Side-chain substitutions in a minibinder against a bacterial NadR/Ttd14 AAA domain-containing protein

The starting design was a 68-residue minibinder with three helices, and it could not be placed with confidence on its target, a bacterial NadR/Ttd14 AAA domain-containing protein. All structures and outcomes were computed, so prediction rather than an assay settled each verdict.

Target sequence, possibly a single domain of the protein: MSSALQHRFILTGGPGSGKSTIVDAIIKRGFWSSKEAGRGVIQDQVNIGGDALPWDNQTAFAELMLSWEMRSWHEAEGQTQPCFFDRGVPDVVGYLRLSALTIPRHLENAIEKFRYNRTVFVAPPWRDIYVQDTERKQSFDIAIATYHAMVETYREYDYRLIELPCVSVEDRVDFILSTIQSL

Starting binder sequence: NKFHIRLFMAFFFESLEDFKEFFDKFIKKVEEDGKNSEEKIQKVKNFRKEFIEGNEELAKRVKKELSQ

Predicted complex (target, then binder):
């Protein structure tokens, strides 16, 4: 395998996609994975009385997510096997677009400087998960819209998305690892 | 735009139930901690309420438009 291949692989997707269980399974197989930024920032900011929150200072919230993702990117430096990212820098652009906020120049620079492997895995929302109750049915349309926003964002920045099959967690992980090996 | 904010919050939560559980536990902890102003706590409560109401309203709008 060429040493030019980037070892950082993004997993992205909307709610109800099973992404967190995939990340857990990848970690159990001995791979490094980053931690998802959004909830982390929300928890930390409210804990310290900060206003960098999606319901308050949205611009500051996005900057903290960017910083979190750049930190995670650096933490994978020097790894010799695939490293997985539970979302990445491009997801911050997806957030800003969903929030109808301007994409600042430095965020676009960050996307170009903090590159991941070109192949991005996207977990689509599962209709069967969402049809179990009224609240989940209402969330399915939102999950679909979020999924499309992420896909469009990643494609704009020259990533190639591979949609994960709606199969068992272990089969999804096998799919990811075999796809990586065939690169 | 509150509609776009609701779409983005779905970005971080698996479901509306997940959102409710997160904020219920979180609000309780912040109130017990006593380290945040009443104004900040009320902002979080208002956001939670508006997010829940907006998701229900969004689902109704989509269903109505699809039935036309």

Each variant was made from the best design available at that point, called the template, and was compared with it. Mutations always refer to the binder, and a mutation was carried forward only if it improved on the template.

1. When V62K was introduced, the predicted verdict for binding was no change. The new lysine in helix 3 was modelled against target T134, but the uncertain placement of the starting design left no reliable valine contacts for comparison. Exchanging a small hydrophobic side chain for a long, charged one brought no evident benefit, and the starting design remained the template.

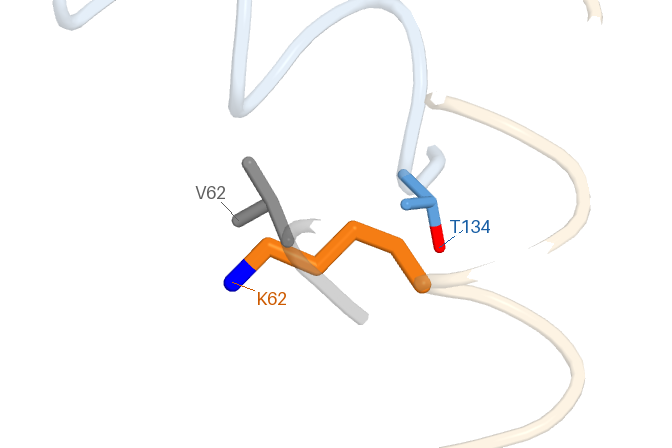
V62K beside target T134, with the old binder laid onto the new pose, the old side chain in gray, the new one in orange and the target residue in blue. In every panel, a dashed line is a polar contact in that particular model; the description keeps to bonds found in a majority of the models.

2. The binder with F11L was predicted to outbind the template. Whereas the phenylalanine had no dependable position on the target, the leucine in helix 1 sat against target Y95, L98, T146 and M150, and its backbone formed a hydrogen bond to target R87. This largely hydrophobic site probably accommodated a compact, branched side chain more readily than a rigid ring. The variant became the template.

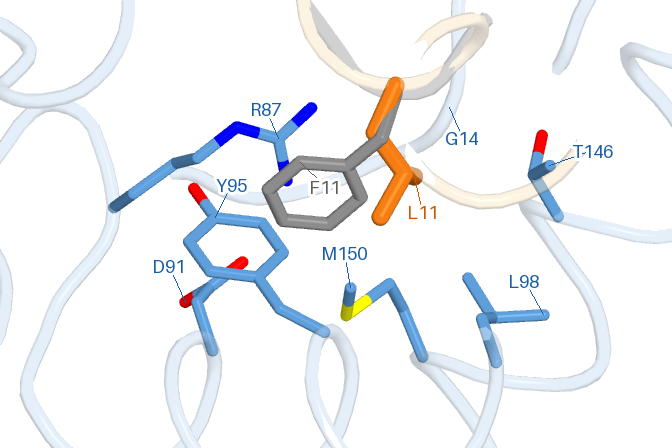
F11L among target R87, Y95, L98, T146 and M150.

3. The effect of F26L on this binder was a large rise in predicted affinity. Position 26 in helix 2 lay against target Q43 and V46 both before and after the mutation, so its partners did not explain the gain. One possibility is that phenylalanine was too bulky to let helix 2 settle comfortably against the target helix. F26L was carried forward alongside F11L.

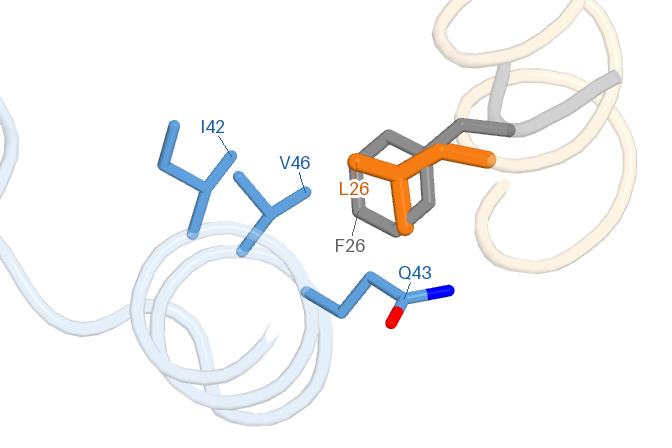
F26L facing target I42, Q43 and V46.

4. With E14N introduced, computed binding stayed about the same. The glutamate, in the loop after helix 1, had made hydrogen bonds to the backbone of target G16 and S17, including a backbone-to-backbone bond with G16. Asparagine rested against G16 and still bonded to its backbone, while binder L11 lost its bond to target R87. The lost bonds apparently contributed little net benefit, and the template was retained.

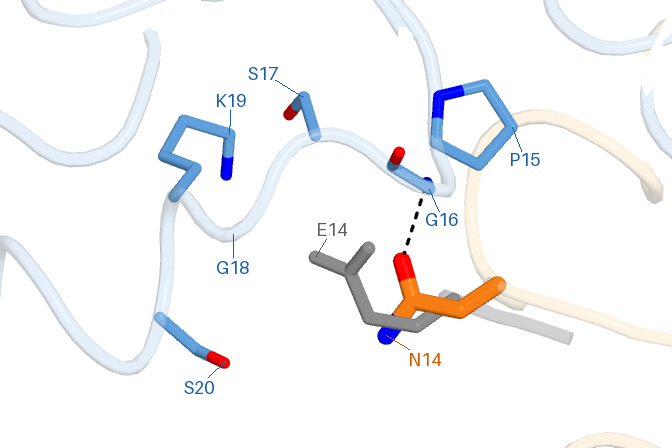
E14N beside the target stretch from P15 to S20.

5. The variant carrying H4M was predicted to underperform the template. Histidine near the start of helix 1 had contacted target L98, S99 and A100, whereas methionine reached only the first two. Further along the helix, binder I5, F8 and L11 gained contacts with target Q58, L98 and R87, respectively, but binder I5 and M9 both lost target W55. This suggested a shift of helix 1 in which the new contacts did not repay the lost packing on the tryptophan.

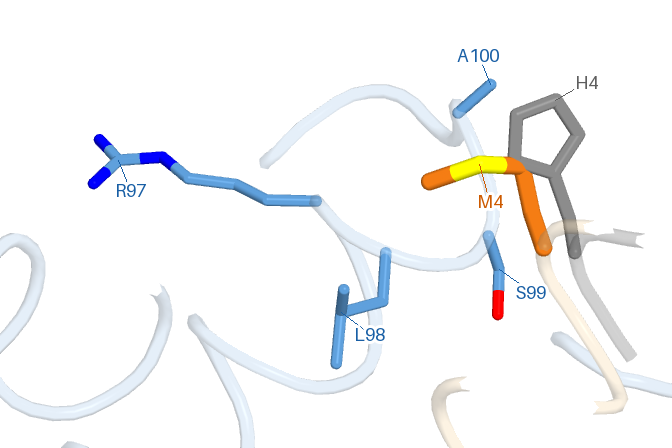
H4M alongside target R97, L98, S99 and A100.

6. F47Y sharply lowered the modelled affinity. Both rings, projecting from helix 3, lay against target W55, and the variant even gained a salt bridge between binder K20 and target E135. The contacts therefore did not account for the loss. A plausible inference is that the added hydroxyl was poorly accommodated in a close-fitting hydrophobic environment, where burying a polar group is costly.

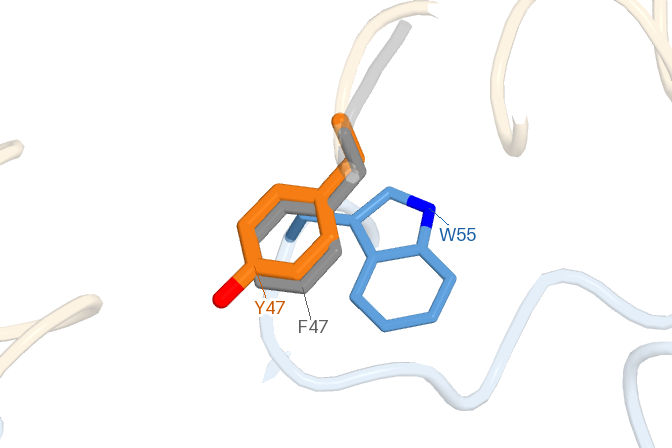
F47Y next to target W55.

7. When L16N was introduced, the computed verdict was impaired binding. Leucine and asparagine at this helix 2 position each only grazed target E135. Elsewhere, binder F23 gained a contact with target I42, and binder M9 lost one with target W55. The effect was probably indirect, since asparagine is more polar and less favorable to helices than leucine and may have disturbed the binder's own packing.

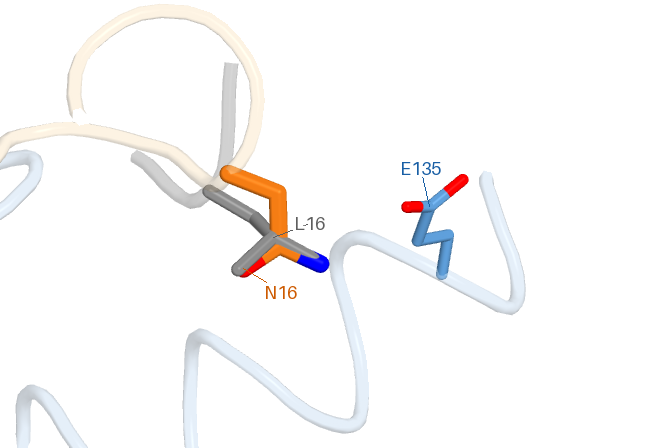
L16N near target E135.

8. The binder with I5Q was expected to match the template. Glutamine in helix 1 preserved the contact that isoleucine had made with target W55 and added a hydrogen bond to the backbone of target P54, while binder F8 gained a contact with target L98. A new hydrogen bond often does little more than replace one to water, which may explain the lack of benefit. The mutation was not kept.

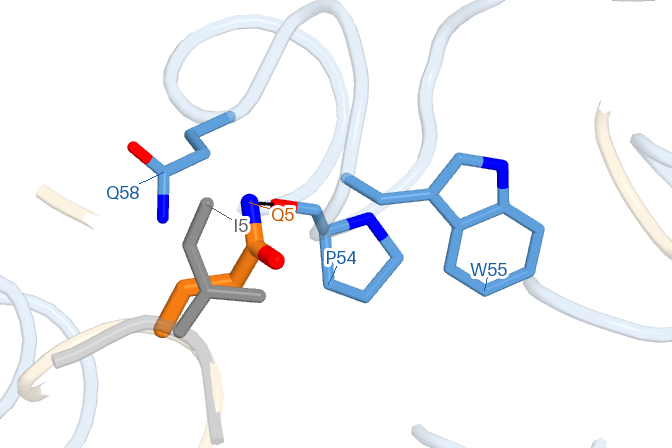
I5Q with target P54, W55 and Q58.

9. The consequence of F47L was a steep fall in predicted affinity. Leucine still met target W55, but binder L7, F8 and M9 lost their respective contacts with target T146, M65 and I42. New hydrogen bonds from binder E14 to the backbone of target G18 and K19 did not compensate. Taken with F47Y, this suggested that position 47 needed the size and shape of a phenyl ring without a polar substituent.

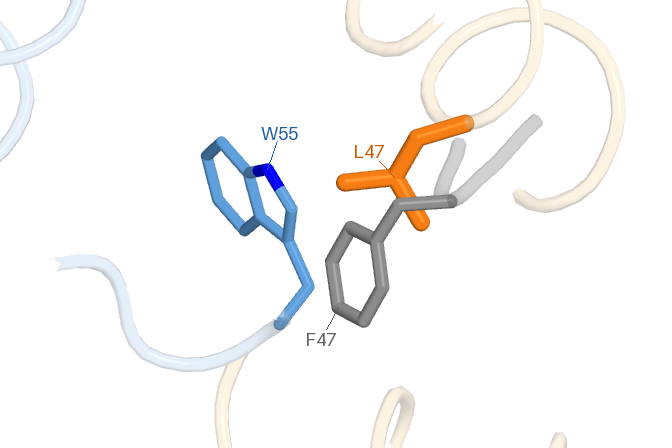
F47L next to target W55.

10. With F23I in place, binding was predicted to be impaired. Phenylalanine in helix 2 had rested against target W55, which isoleucine scarcely reached. Binder I5 and M9 also lost that tryptophan, although binder V44 gained it and binder L11 added packing against target R87. The shorter, β-branched side chain probably could not replace the broad aromatic surface within this hydrophobic cluster.

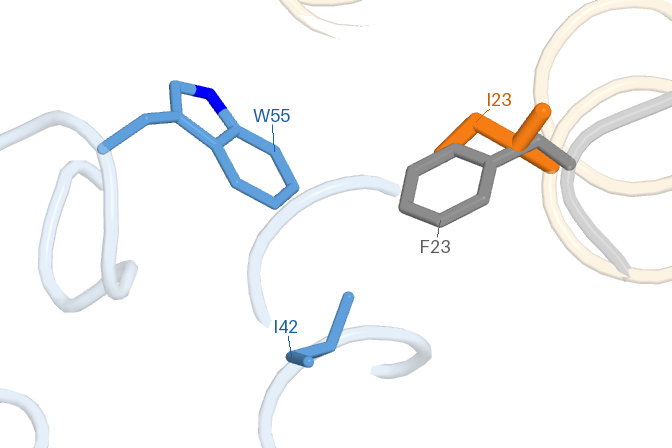
F23I with target I42 and W55.

11. The V44A variant fell short of the template in computed binding. Valine in helix 3 had contacted target V46, whereas alanine lost this partner and only brushed target W55. Binder I5 and M9 again parted from the tryptophan. Trimming the side chain to a methyl group probably left the hydrophobic region around these two target residues underfilled.

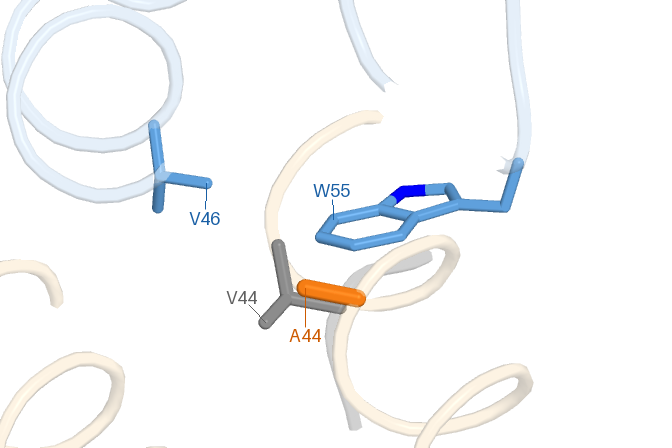
V44A with target V46 and W55.

12. E14R left the predicted affinity essentially unchanged. Arginine gave up the loop's hydrogen bonds to target G16 and S17 and brought a positive charge close to target R39. Both changes looked unfavorable, so the contacts did not explain the tolerance. Together with E14N, the result implied that position 14 depended little on a particular side chain, and the template kept its glutamate.

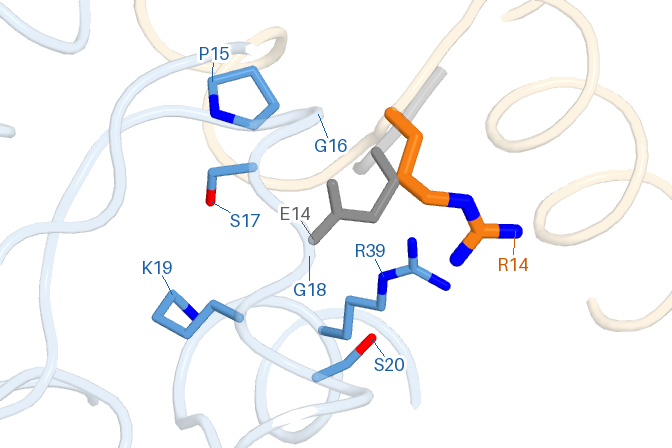
E14R with target R39 and the stretch from P15 to S20.

13. When L58Y was introduced, the predicted verdict was a severe impairment of binding. Tyrosine in helix 3 contacted target I142, as leucine had, but binder I5, L7 and F8 lost their respective contacts with target W55, T146 and M65. Because these losses all lay in helix 1, the larger ring may have crowded the binder's helices and altered how they met the target.

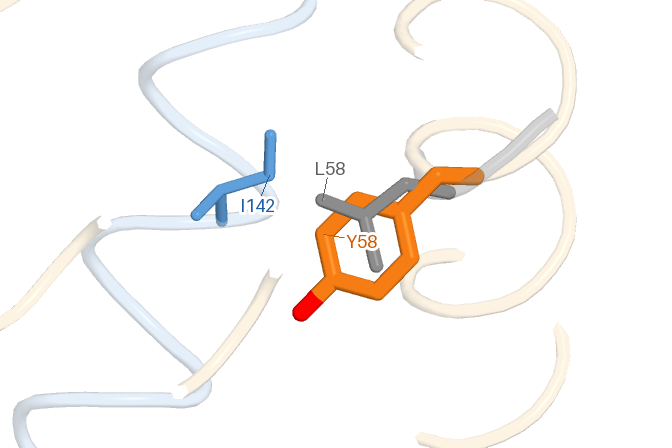
L58Y beside target I142.

14. The binder with F23R was predicted to underperform the template by a wide margin. Phenylalanine had lain against target W55, but the arginine variant could not be placed reliably, so no new contacts could be assigned. A charged group was presumably ill suited to this hydrophobic cluster. As with F23I, the result pointed to a preference for a large, nonpolar ring.

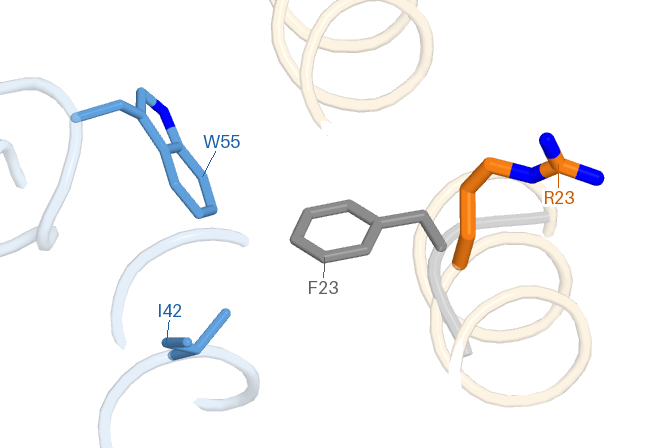
F23R with target I42 and W55.

15. F8S raised the computed affinity greatly. Phenylalanine in helix 1 had contacted target P54, F61, M65 and Y95, whereas serine lay against target Y95, L98 and S99 and formed a hydrogen bond to S99. Elsewhere, binder E14 gained a bond to the backbone of target G18, binder K40 formed a salt bridge with target D51, and binder V44 reached target W55. Binder I5 and L7 lost target W55 and T146, respectively. Removing the ring may have let the whole binder seat more favorably, although this could not be separated from the benefit of the serine's hydrogen bond. F8S joined F11L and F26L in the template.

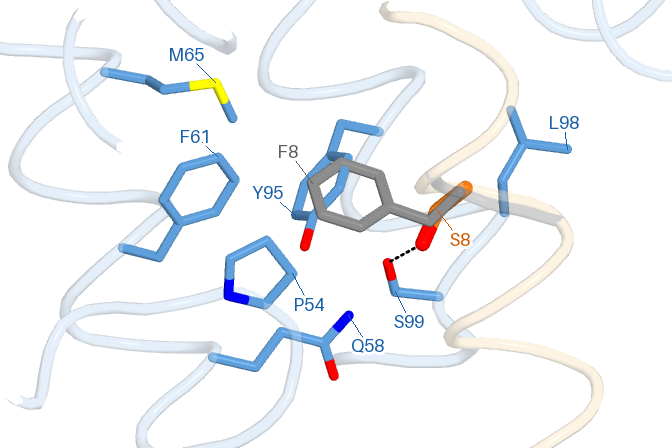
F8S among target P54, F61, M65, Y95, L98 and S99.

16. With L26H introduced, the modelled verdict for binding was no change. Histidine kept the leucine's contact with target Q43 but not that with V46, and binder V30 gained target N47. Binder E14 lost its backbone-to-backbone bond with target G16 and its bond to G18. Position 26 thus appeared to accept a polar ring smaller than that of phenylalanine, and leucine was retained.

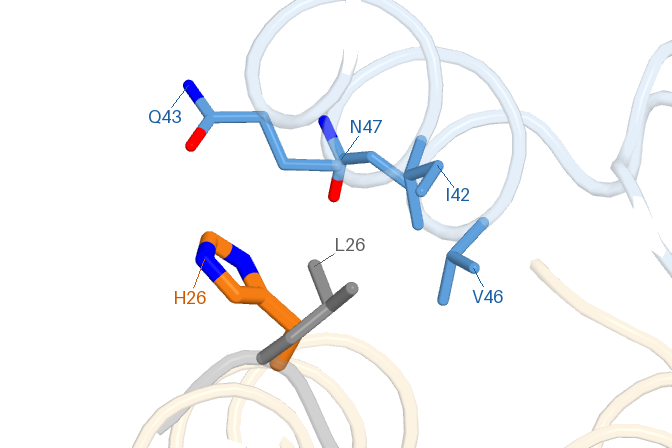
L26H facing target I42, Q43, V46 and N47.

17. The A59G variant matched the template in predicted binding. Alanine in helix 3 had sat against target Q138 and I142, while glycine made only glancing contact with these residues and with target D141. The methyl group seemed to contribute little, even though glycine also tends to destabilize helices. The template was unchanged.

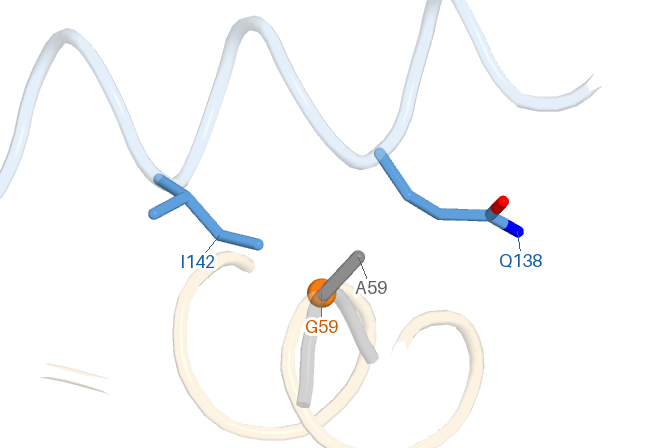
A59G near target Q138 and I142.

18. L26S kept the expected affinity about where it was. Serine lost the leucine's contact with target Q43 and only skimmed V46, while binder V30 again reached target N47. Since leucine, histidine and serine performed alike in this template, the earlier gain from F26L probably owed more to removing phenylalanine than to any particular contact made by leucine. The mutation was not carried forward.

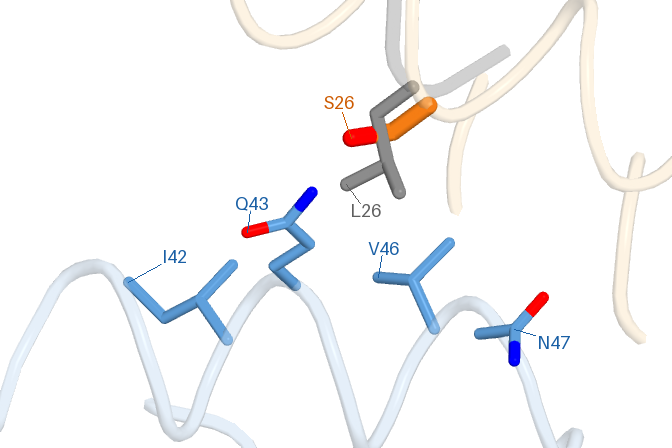
L26S facing target I42, Q43, V46 and N47.

The best design overall carried F8S/F11L/F26L. It ranked far above the starting design in predicted binding, and its interface was modelled with confidence.

Final binder sequence: NKFHIRLSMALFFESLEDFKEFFDKLIKKVEEDGKNSEEKIQKVKNFRKEFIEGNEELAKRVKKELSQ

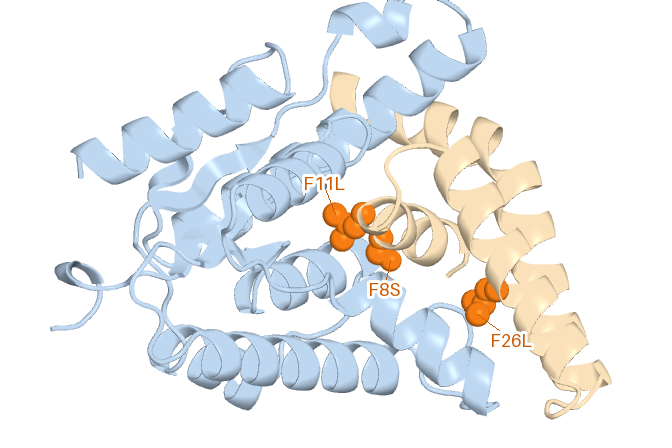
The whole final complex, with the target in pale blue, the binder in pale orange and the side chains that differ from the start (F8S/F11L/F26L) as orange spheres.

Taken together, the predictions favored a binder that enclosed target W55 in hydrophobic side chains, supplied in the final model by binder M9, F23, V44 and F47. Phenylalanine was preferred to both alternatives tried at each of positions 23 and 47, and valine to alanine at 44. On the patch around target Y95, L98 and S99, they favored smaller residues over phenylalanine, namely leucine at 11 and a hydrogen-bonding serine at 8, with histidine preferred to methionine at 4. Against target I142, leucine at 58 fared far better than tyrosine.

Other contacts completed the modelled interface without being tested directly. Binder F12 lay against target F61, M65 and Y95, binder F22 lay against target R39, I42 and Q43, and binder D18 and K40 formed salt bridges with target R39 and D51, respectively. Binder positions 5, 14 and 59 tolerated the substitutions tried, and position 26 accepted leucine, histidine or serine.

The predictions argued against phenylalanine at 8, 11 and 26, tyrosine at 47 and 58, asparagine at 16, arginine at 23, and smaller side chains at 23, 44 and 47. They favored keeping aromatic bulk at 23 and 47, against target W55, and reducing it at 8, 11 and 26, where the binder met the target's helices.